A phenylalanine lies among methionines, leucines and valines on the helical face of our target, a Lactobacillus crispatus transposase IS204/IS1001/IS1096/IS1165 DDE domain-containing protein. The sequence used here may be just one domain of it.

Target sequence: MTGIASIDRFHMVQMLTRSFNIFRVQIMKQFNKSSREYKLLKSPWMLYLMKHDKLNRTTPYYDWHFKDYLTQEHIVLDGLDCDQTLENTYWVMQDFMVVLKELTVRLNKLNVLLMAIEILVIS

Starting 63-residue minibinder: MTEEEYKEFLKLSEEEKVKYLVKRLKEYDDIIEEANKNNKKVPPEVPKNFAEYFALLIEVLAE

This is the structural model for those sequences.
């Protein structure tokens, strides 16, 4: 997975994750710094960027920020409930990662992505 | 996306659809990045539209 397609695919993922993070922080700042919502959006920020199916969803661990036994999935889902657009963006991000994985084995779709990446570089 | 924009989009070939969507996503990304660099609030419709255009791209690529 070398060449222009790999670089531009990384750029598309970067664009989406950066946009998500900017908006997450914006929503976070609407809440009091002591609130559960603020903590949900601040401390576990890296969990939102993980593939959803990699989040622990079965075994709760004690979390000092919340003083509670929580799974990573529980934390993420509660955070996304803070804003509908944030939640929509999260699932779009997750879906895009799945589509890009599937495209790695489909040359026709990679050719289309390569052409789109060239447009981004030129513009 | 307006209904009229969507009707014109549907006429495009797969390659043209991808080019169009990537260009629109870049435009929204530039807005978001500019607002962030200047410590300004991103208008809520911008991330909503960004997510909508990305969702369309996913649909085109998943075919």
């Amino acid at each position: 997975m070398t060449g222009i397609a790999s670089i531009d695919r990384f750029h598309m993922v970067q664009m989406l994750t950066r946009s998500f993070n900017i908006f997450r922080v914006q929503i976070m700042k609407q809440f009091n710094k002591s609130s559960r919502e603020y903590k949900l959006l601040k401390s576990p920020w890296m969990l939102y960027l993980m593939k959803h199916d990699k989040l622990n969803r079965t075994t709760p661990y004690y979390d000092w920020h919340f003083k509670d036994y929580l799974t990573q999935e529980h934390i993420v889902l509660d955070g996304l409930d803070c804003d509908q657009t944030l939640e929509n963006t999260y699932w779009v991000m997750q879906d895009f990662m799945v589509v890009l994985k599937e495209l790695t084995v489909r040359l026709n779709k990679l050719n289309v992505l390569l052409m789109a990446i060239e447009i981004l570089v030129i513009s | 996306m307006t209904e009229e924009e969507y009707k014109e989009f549907l006429k495009l070939s797969e390659e043209e659809k991808v080019k169009y969507l990537v260009k629109r996503l870049k435009e929204y990304d530039d807005i978001i990045e500019e607002a962030n660099k200047n410590n300004k609030k991103v208008p809520p419709e911008v991330p909503k539209n960004f997510a909508e255009y990305f969702a369309l791209l996913i649909e085109v690529l998943a075919e």

All structures and binding effects here are model predictions, and experiments might show something different. Changes are always made in the binder, and each candidate is compared with the parent sequence, the best design up to that point.

## Position 48

What does K48L do in binder helix 3, where the lysine only grazes target T85? It is predicted to weaken binding sharply, and the model cannot place the binder reliably. So slight a contact does not explain the loss. The starting design remains the parent.

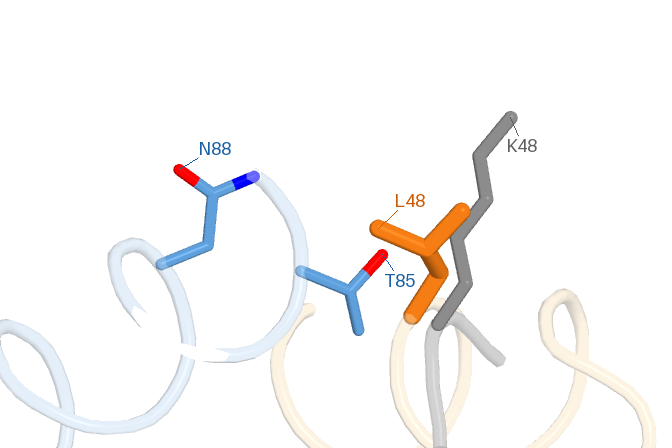
K48L near target T85 and N88, with the old side chain gray, the new one orange and target residues blue. Only one of the repeated predictions is pictured each time, with dashes for its possible hydrogen bonds; the text follows the consensus of the predictions, so the two can differ.

## Positions 54 and 55

In helix 3, F54 rests against target M12, L16, V92 and F96, while A55 brushes target V92. How do F54H and A55R fare together? Computed binding goes down steeply, and both are dropped. No dependable complex emerges. A long, charged arginine may fit poorly beside the valine, but the two changes cannot be separated.

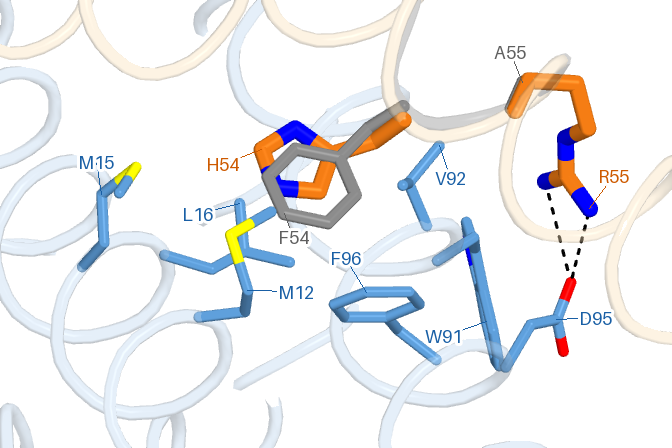
F54H and A55R with target M12, L16, V92 and F96.

## Positions 22, 50 and 57

What follows from V22L in helix 2, with F50L and L57E in helix 3? F50 lies against target M15, L16 and S19; V22 skims target M12, and L57 skims M12 and F96. This candidate scores far below the parent and is discarded. Its placement is uncertain, though a charge beside a nonpolar patch and the loss of a ring are both plausible costs.

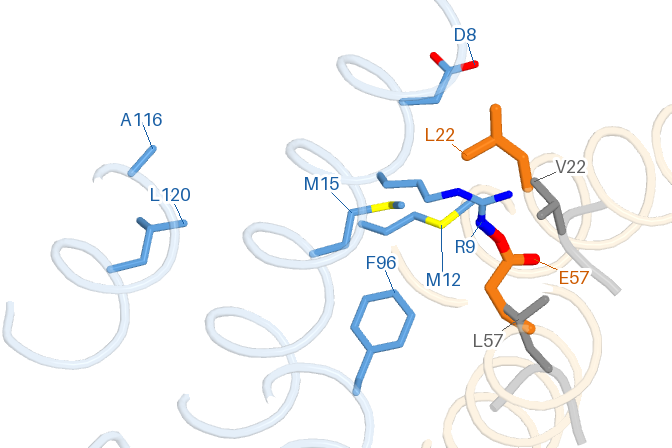
L57E and V22L near target M12, M15 and F96.

## Positions 50 and 55

What if F50M replaces the ring over target M15, L16 and S19, while A55Q replaces the alanine near target V92? The result is a poorer predicted binder, so the parent stays. Methionine keeps M15 and S19 but misses L16, and glutamine only grazes V92. Binder F54 gains target M15, but I58 and L61 lose target V92 and V99, suggesting that helix 3 sits less snugly.

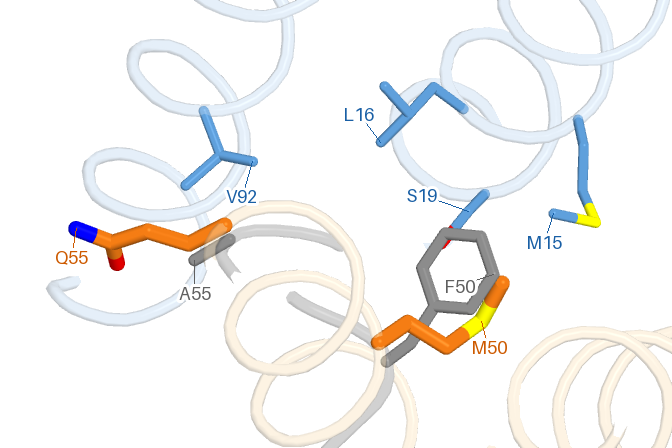
F50M and A55Q with target M15, L16, S19 and V92.

## Position 58

I58, in helix 3, touches target V92, D95 and F96. What is the effect of I58V? It is predicted to strengthen binding and enters the parent sequence. Valine keeps D95 and F96 but gives up V92, while binder E14 gains target I4 and P47 loses target T85. Being one carbon smaller may let the helices settle more comfortably.

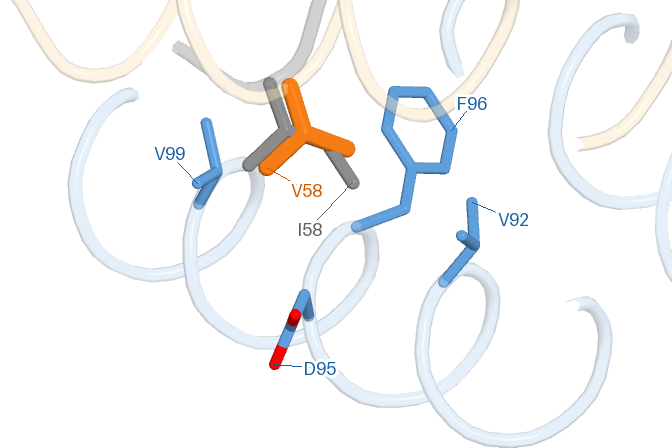
I58V with target V92, D95, F96 and V99.

## Position 42

How does V42I affect the loop whose backbone hydrogen-bonds to target Q26? Computed binding is essentially unchanged, and valine stays. Isoleucine keeps the bond, which needs no particular side chain, and adds packing against target F23 and Q26. Binder K41 loses its own contact with Q26, perhaps offsetting the gains.

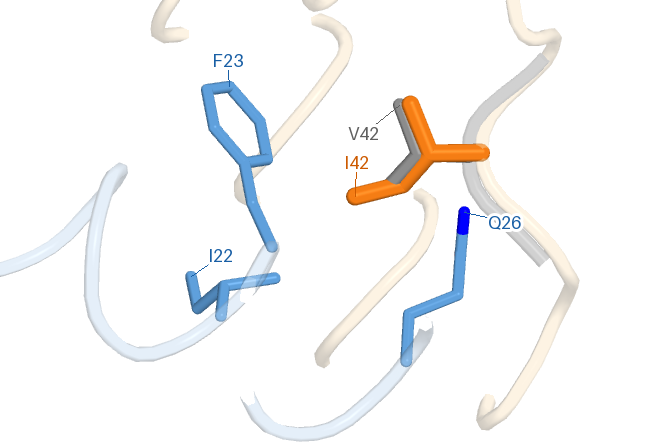
V42I beside target I22, F23 and Q26.

## Positions 41 and 55

Loop residue K41 leans on target Q26, and A55 is just within reach of target V92. Where do K41R and A55L lead? The pair is predicted to diminish binding greatly and is left behind. Arginine still meets Q26 and leucine now presses against V92, so the contacts give no clear reason.

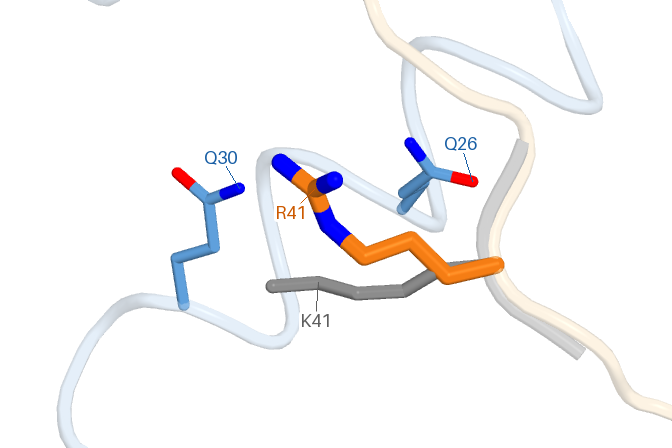
K41R with target Q26 and Q30.

## Position 29

D29, in helix 2, touches target M15 and forms a salt bridge with target R18. What does D29A do? Computed binding goes down, and aspartate is retained. Alanine still reaches M15 but cannot pair with the arginine, the likeliest cost. Packing also shifts, with binder F50 losing target M15.

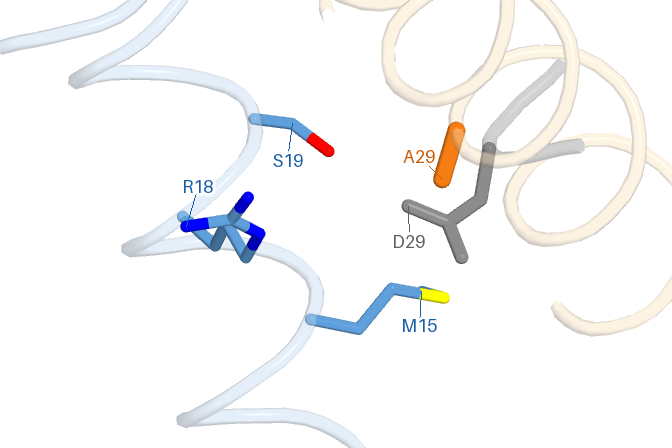
D29A with target M15, R18 and S19.

## Position 41

What happens when K41E reverses the charge of the loop residue lying against target Q26? The candidate is a much poorer predicted binder and is set aside. The model finds no convincing arrangement for it. Since Q26 is uncharged, that contact alone does not account for the drop.

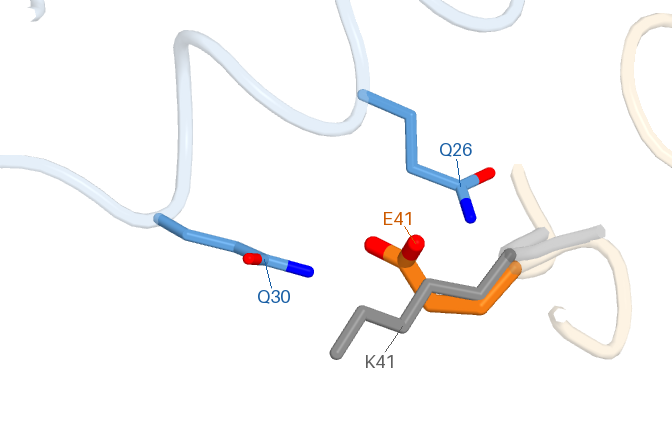
K41E overlaid on the parent's pose, near target Q26 and Q30.

## Position 55

How does A55E fare alone, at a site that only brushes target V92? It scores below the parent, which keeps its alanine. Glutamate makes fuller contact with V92, but the valine offers its charge no partner. Every larger residue so far has appeared in a poorer candidate, suggesting that space may also be tight.

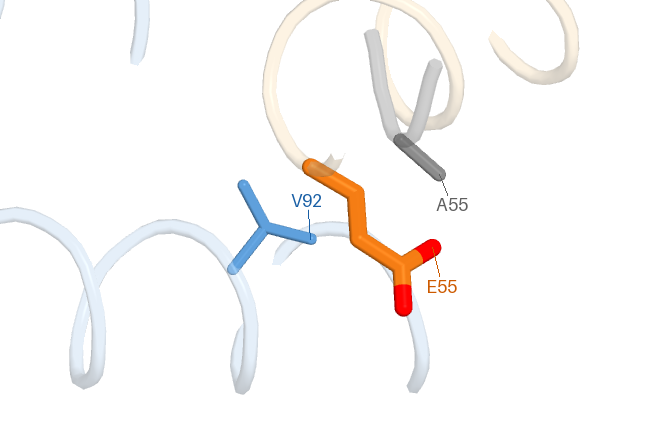
A55E beside target V92.

## Positions 14 and 63

E14, in helix 2, contacts target I4, and the terminal E63 grazes target R106. What comes of E14Q with E63Q? Together they are predicted to boost binding, and both are carried forward. Q14 has no steady partner here and Q63 still just grazes R106, while binder V22 and I32 gain target M12 and S19. Shedding negative charge may help, though the contacts do not show how.

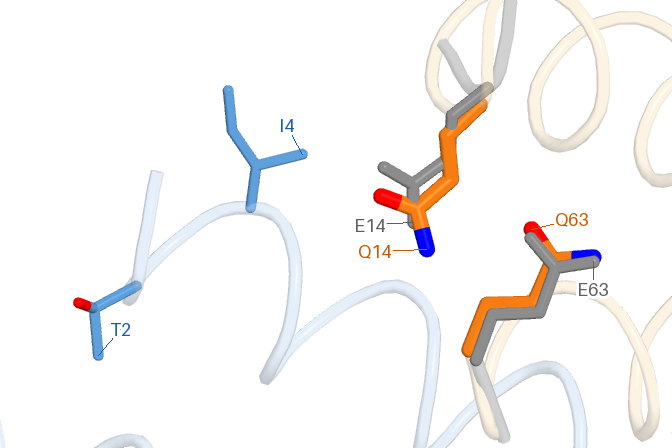
E14Q and E63Q, with target T2 and I4.

## Positions 61 and 62

At the end of helix 3, L61 rests on target V99, and A62 skims target V99 and R106. What do L61G and A62F bring? Computed binding falls a long way, and neither is kept. Phenylalanine reaches target F96, V99 and L103, but glycine holds no lasting contact, and binder V58 loses target D95. Glycine may also loosen the helix, outweighing anything the ring adds.

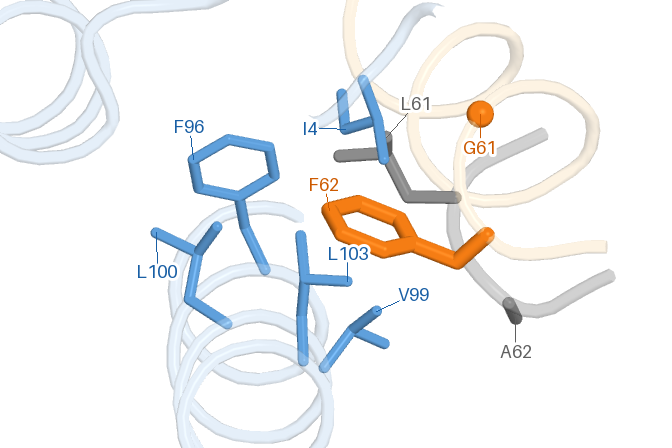
A62F and L61G with target I4, F96, V99 and L103.

## Position 32

I32, in helix 2, sits against target S19 and I22. How does I32K compare? It scores far below the parent and is rejected. No trustworthy pose is found. Lysine probably brings charge into a nonpolar contact, and it could also be repelled by the target's nearby R18.

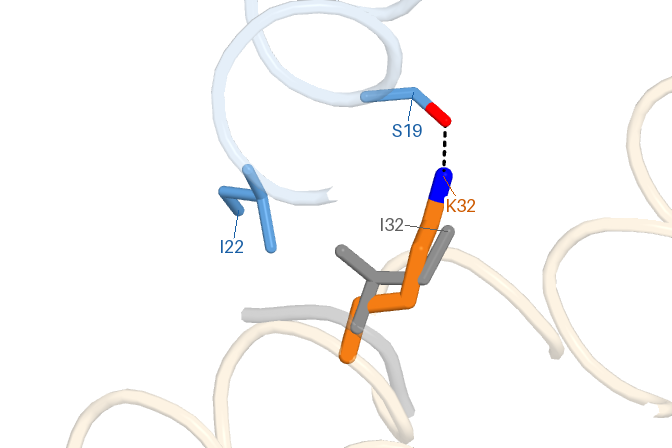
I32K with target S19 and I22.

## Position 63

What does Q63M do at the binder's tip, which lightly touches target R106? Computed binding holds about level, so glutamine stays. Methionine's backbone hydrogen-bonds to R106, and binder V22 gains target I7. The side chain at this chain end is probably too exposed to contribute much.

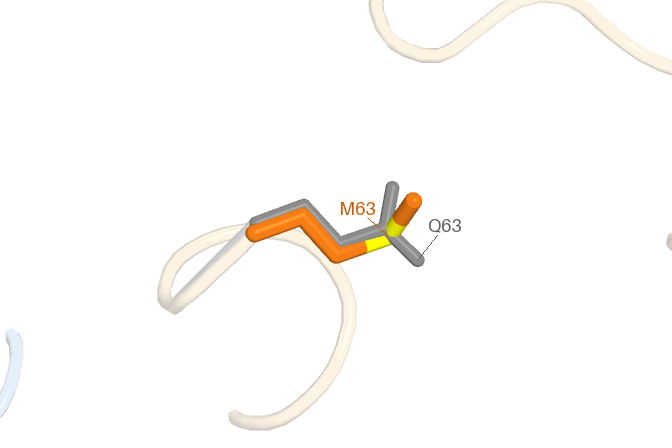
Q63M, with no target residue close enough to be drawn.

## Positions 26, 51 and 62

How do K26E in helix 2 and A51N and A62R in helix 3 work together? K26 brushes target M15, A51 lies against target T89, and A62 skims target V99 and R106. The candidate is a better predicted binder and becomes the parent sequence.

E26 hydrogen-bonds to target H11. N51 hydrogen-bonds to target T89 and the backbone of T85, and also touches N88. R62 lies along target V99 and forms a salt bridge with E102. Binder I32 and F50 gain target F23, although D29 loses a hydrogen bond to target S19. Matching polar groups around the nonpolar patch probably helps, but no single change can take the credit.

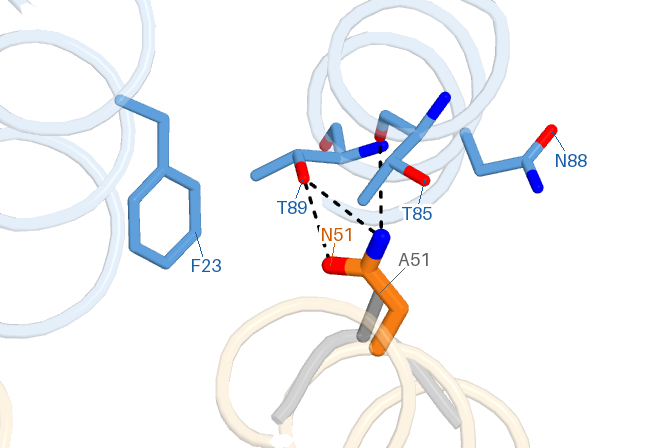
A51N with target F23, T85, N88 and T89.

## Position 15

E15, in helix 2, touches target G3. What does reversing its charge with E15R do? The candidate scores about level with the parent and is not adopted. Arginine touches the same glycine, which has no side chain to favor either charge.

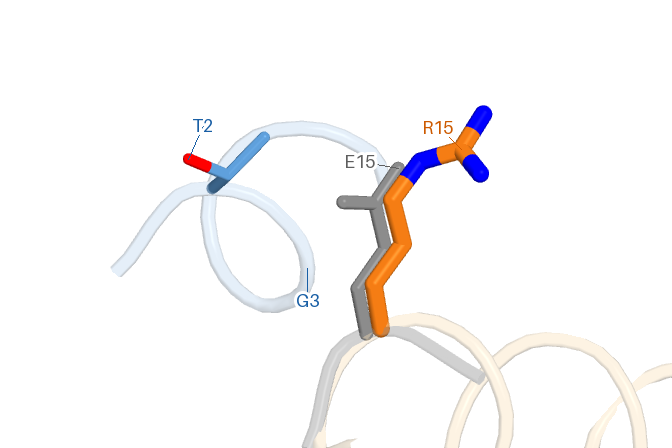
E15R near target T2 and G3.

## Position 54

F54 now spans target M12, M15, L16, V92 and F96. What is the effect of F54N? Computed binding hardly moves, and phenylalanine stays. Asparagine keeps only L16 and V92, and binder L61 loses target F96. The contacts do not explain this tolerance, which cautions against blaming F54H for the earlier loss alongside A55R.

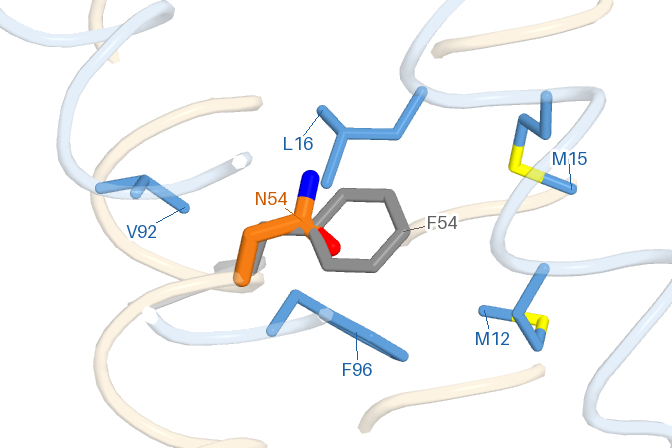
F54N with target M12, M15, L16, V92 and F96.

## Positions 51, 55 and 63

N51 hydrogen-bonds to target T85 and T89, while A55 and Q63 graze target V92 and R106. What results from N51Q, A55L and Q63D? They are predicted to weaken binding severely, and the parent stands. Glutamine preserves the hydrogen bonds, leucine only brushes V92, and aspartate finds no steady partner. Binder F50 loses target L16, and L61 loses target F96 and R106. Larger residues may be displacing helix 3, but none is tested alone here.

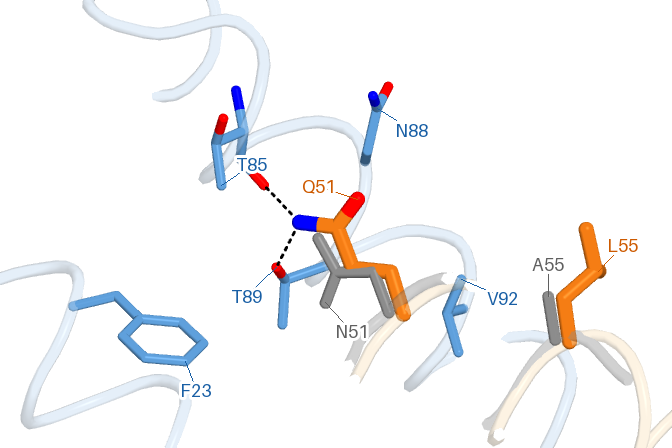
N51Q and A55L with target T85, N88, T89 and V92.

## What this target wants

The best design carries E14Q, K26E, A51N, I58V, A62R and E63Q. It is a far better predicted binder than the start, with a confidently modelled interface.

Final sequence: MTEEEYKEFLKLSQEEKVKYLVKRLEEYDDIIEEANKNNKKVPPEVPKNFNEYFALLVEVLRQ

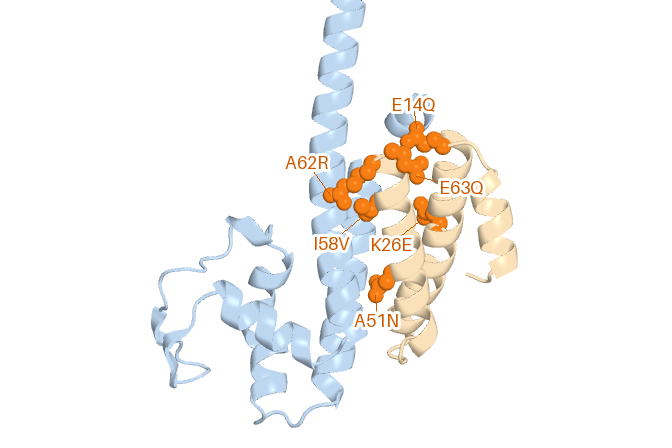
The whole final complex, with the target pale blue, the binder pale orange and side chains that differ from the start as orange spheres.

The predictions favor a nonpolar core, with binder V22, L25, F50, L57, V58 and L61 covering the surface around target M12, M15, L16, F96 and V99, and I32 against target I22 and F23. Valine suits position 58 better than isoleucine. F54 lies centrally, yet asparagine there does about as well.

Around that core they favor matched polar partners: an acid at binder position 29 for target R18 and, supported only as a group, E26 for target H11, N51 for target T85 and T89, and R62 for target E102. Lysine at 41 and the backbone at 42 meet target Q26. Glutamines at 14 and 63 are favored as a pair, while positions 15, 42 and 63 each tolerate the one further swap tested alone.

The predictions argue against lysine at binder position 32, glutamate at 41 or 55, and leucine at 48. Less directly, they discourage any larger residue at 55, losing the ring at 50, and glycine at 61. Extra contacts alone are no guarantee of better predicted binding.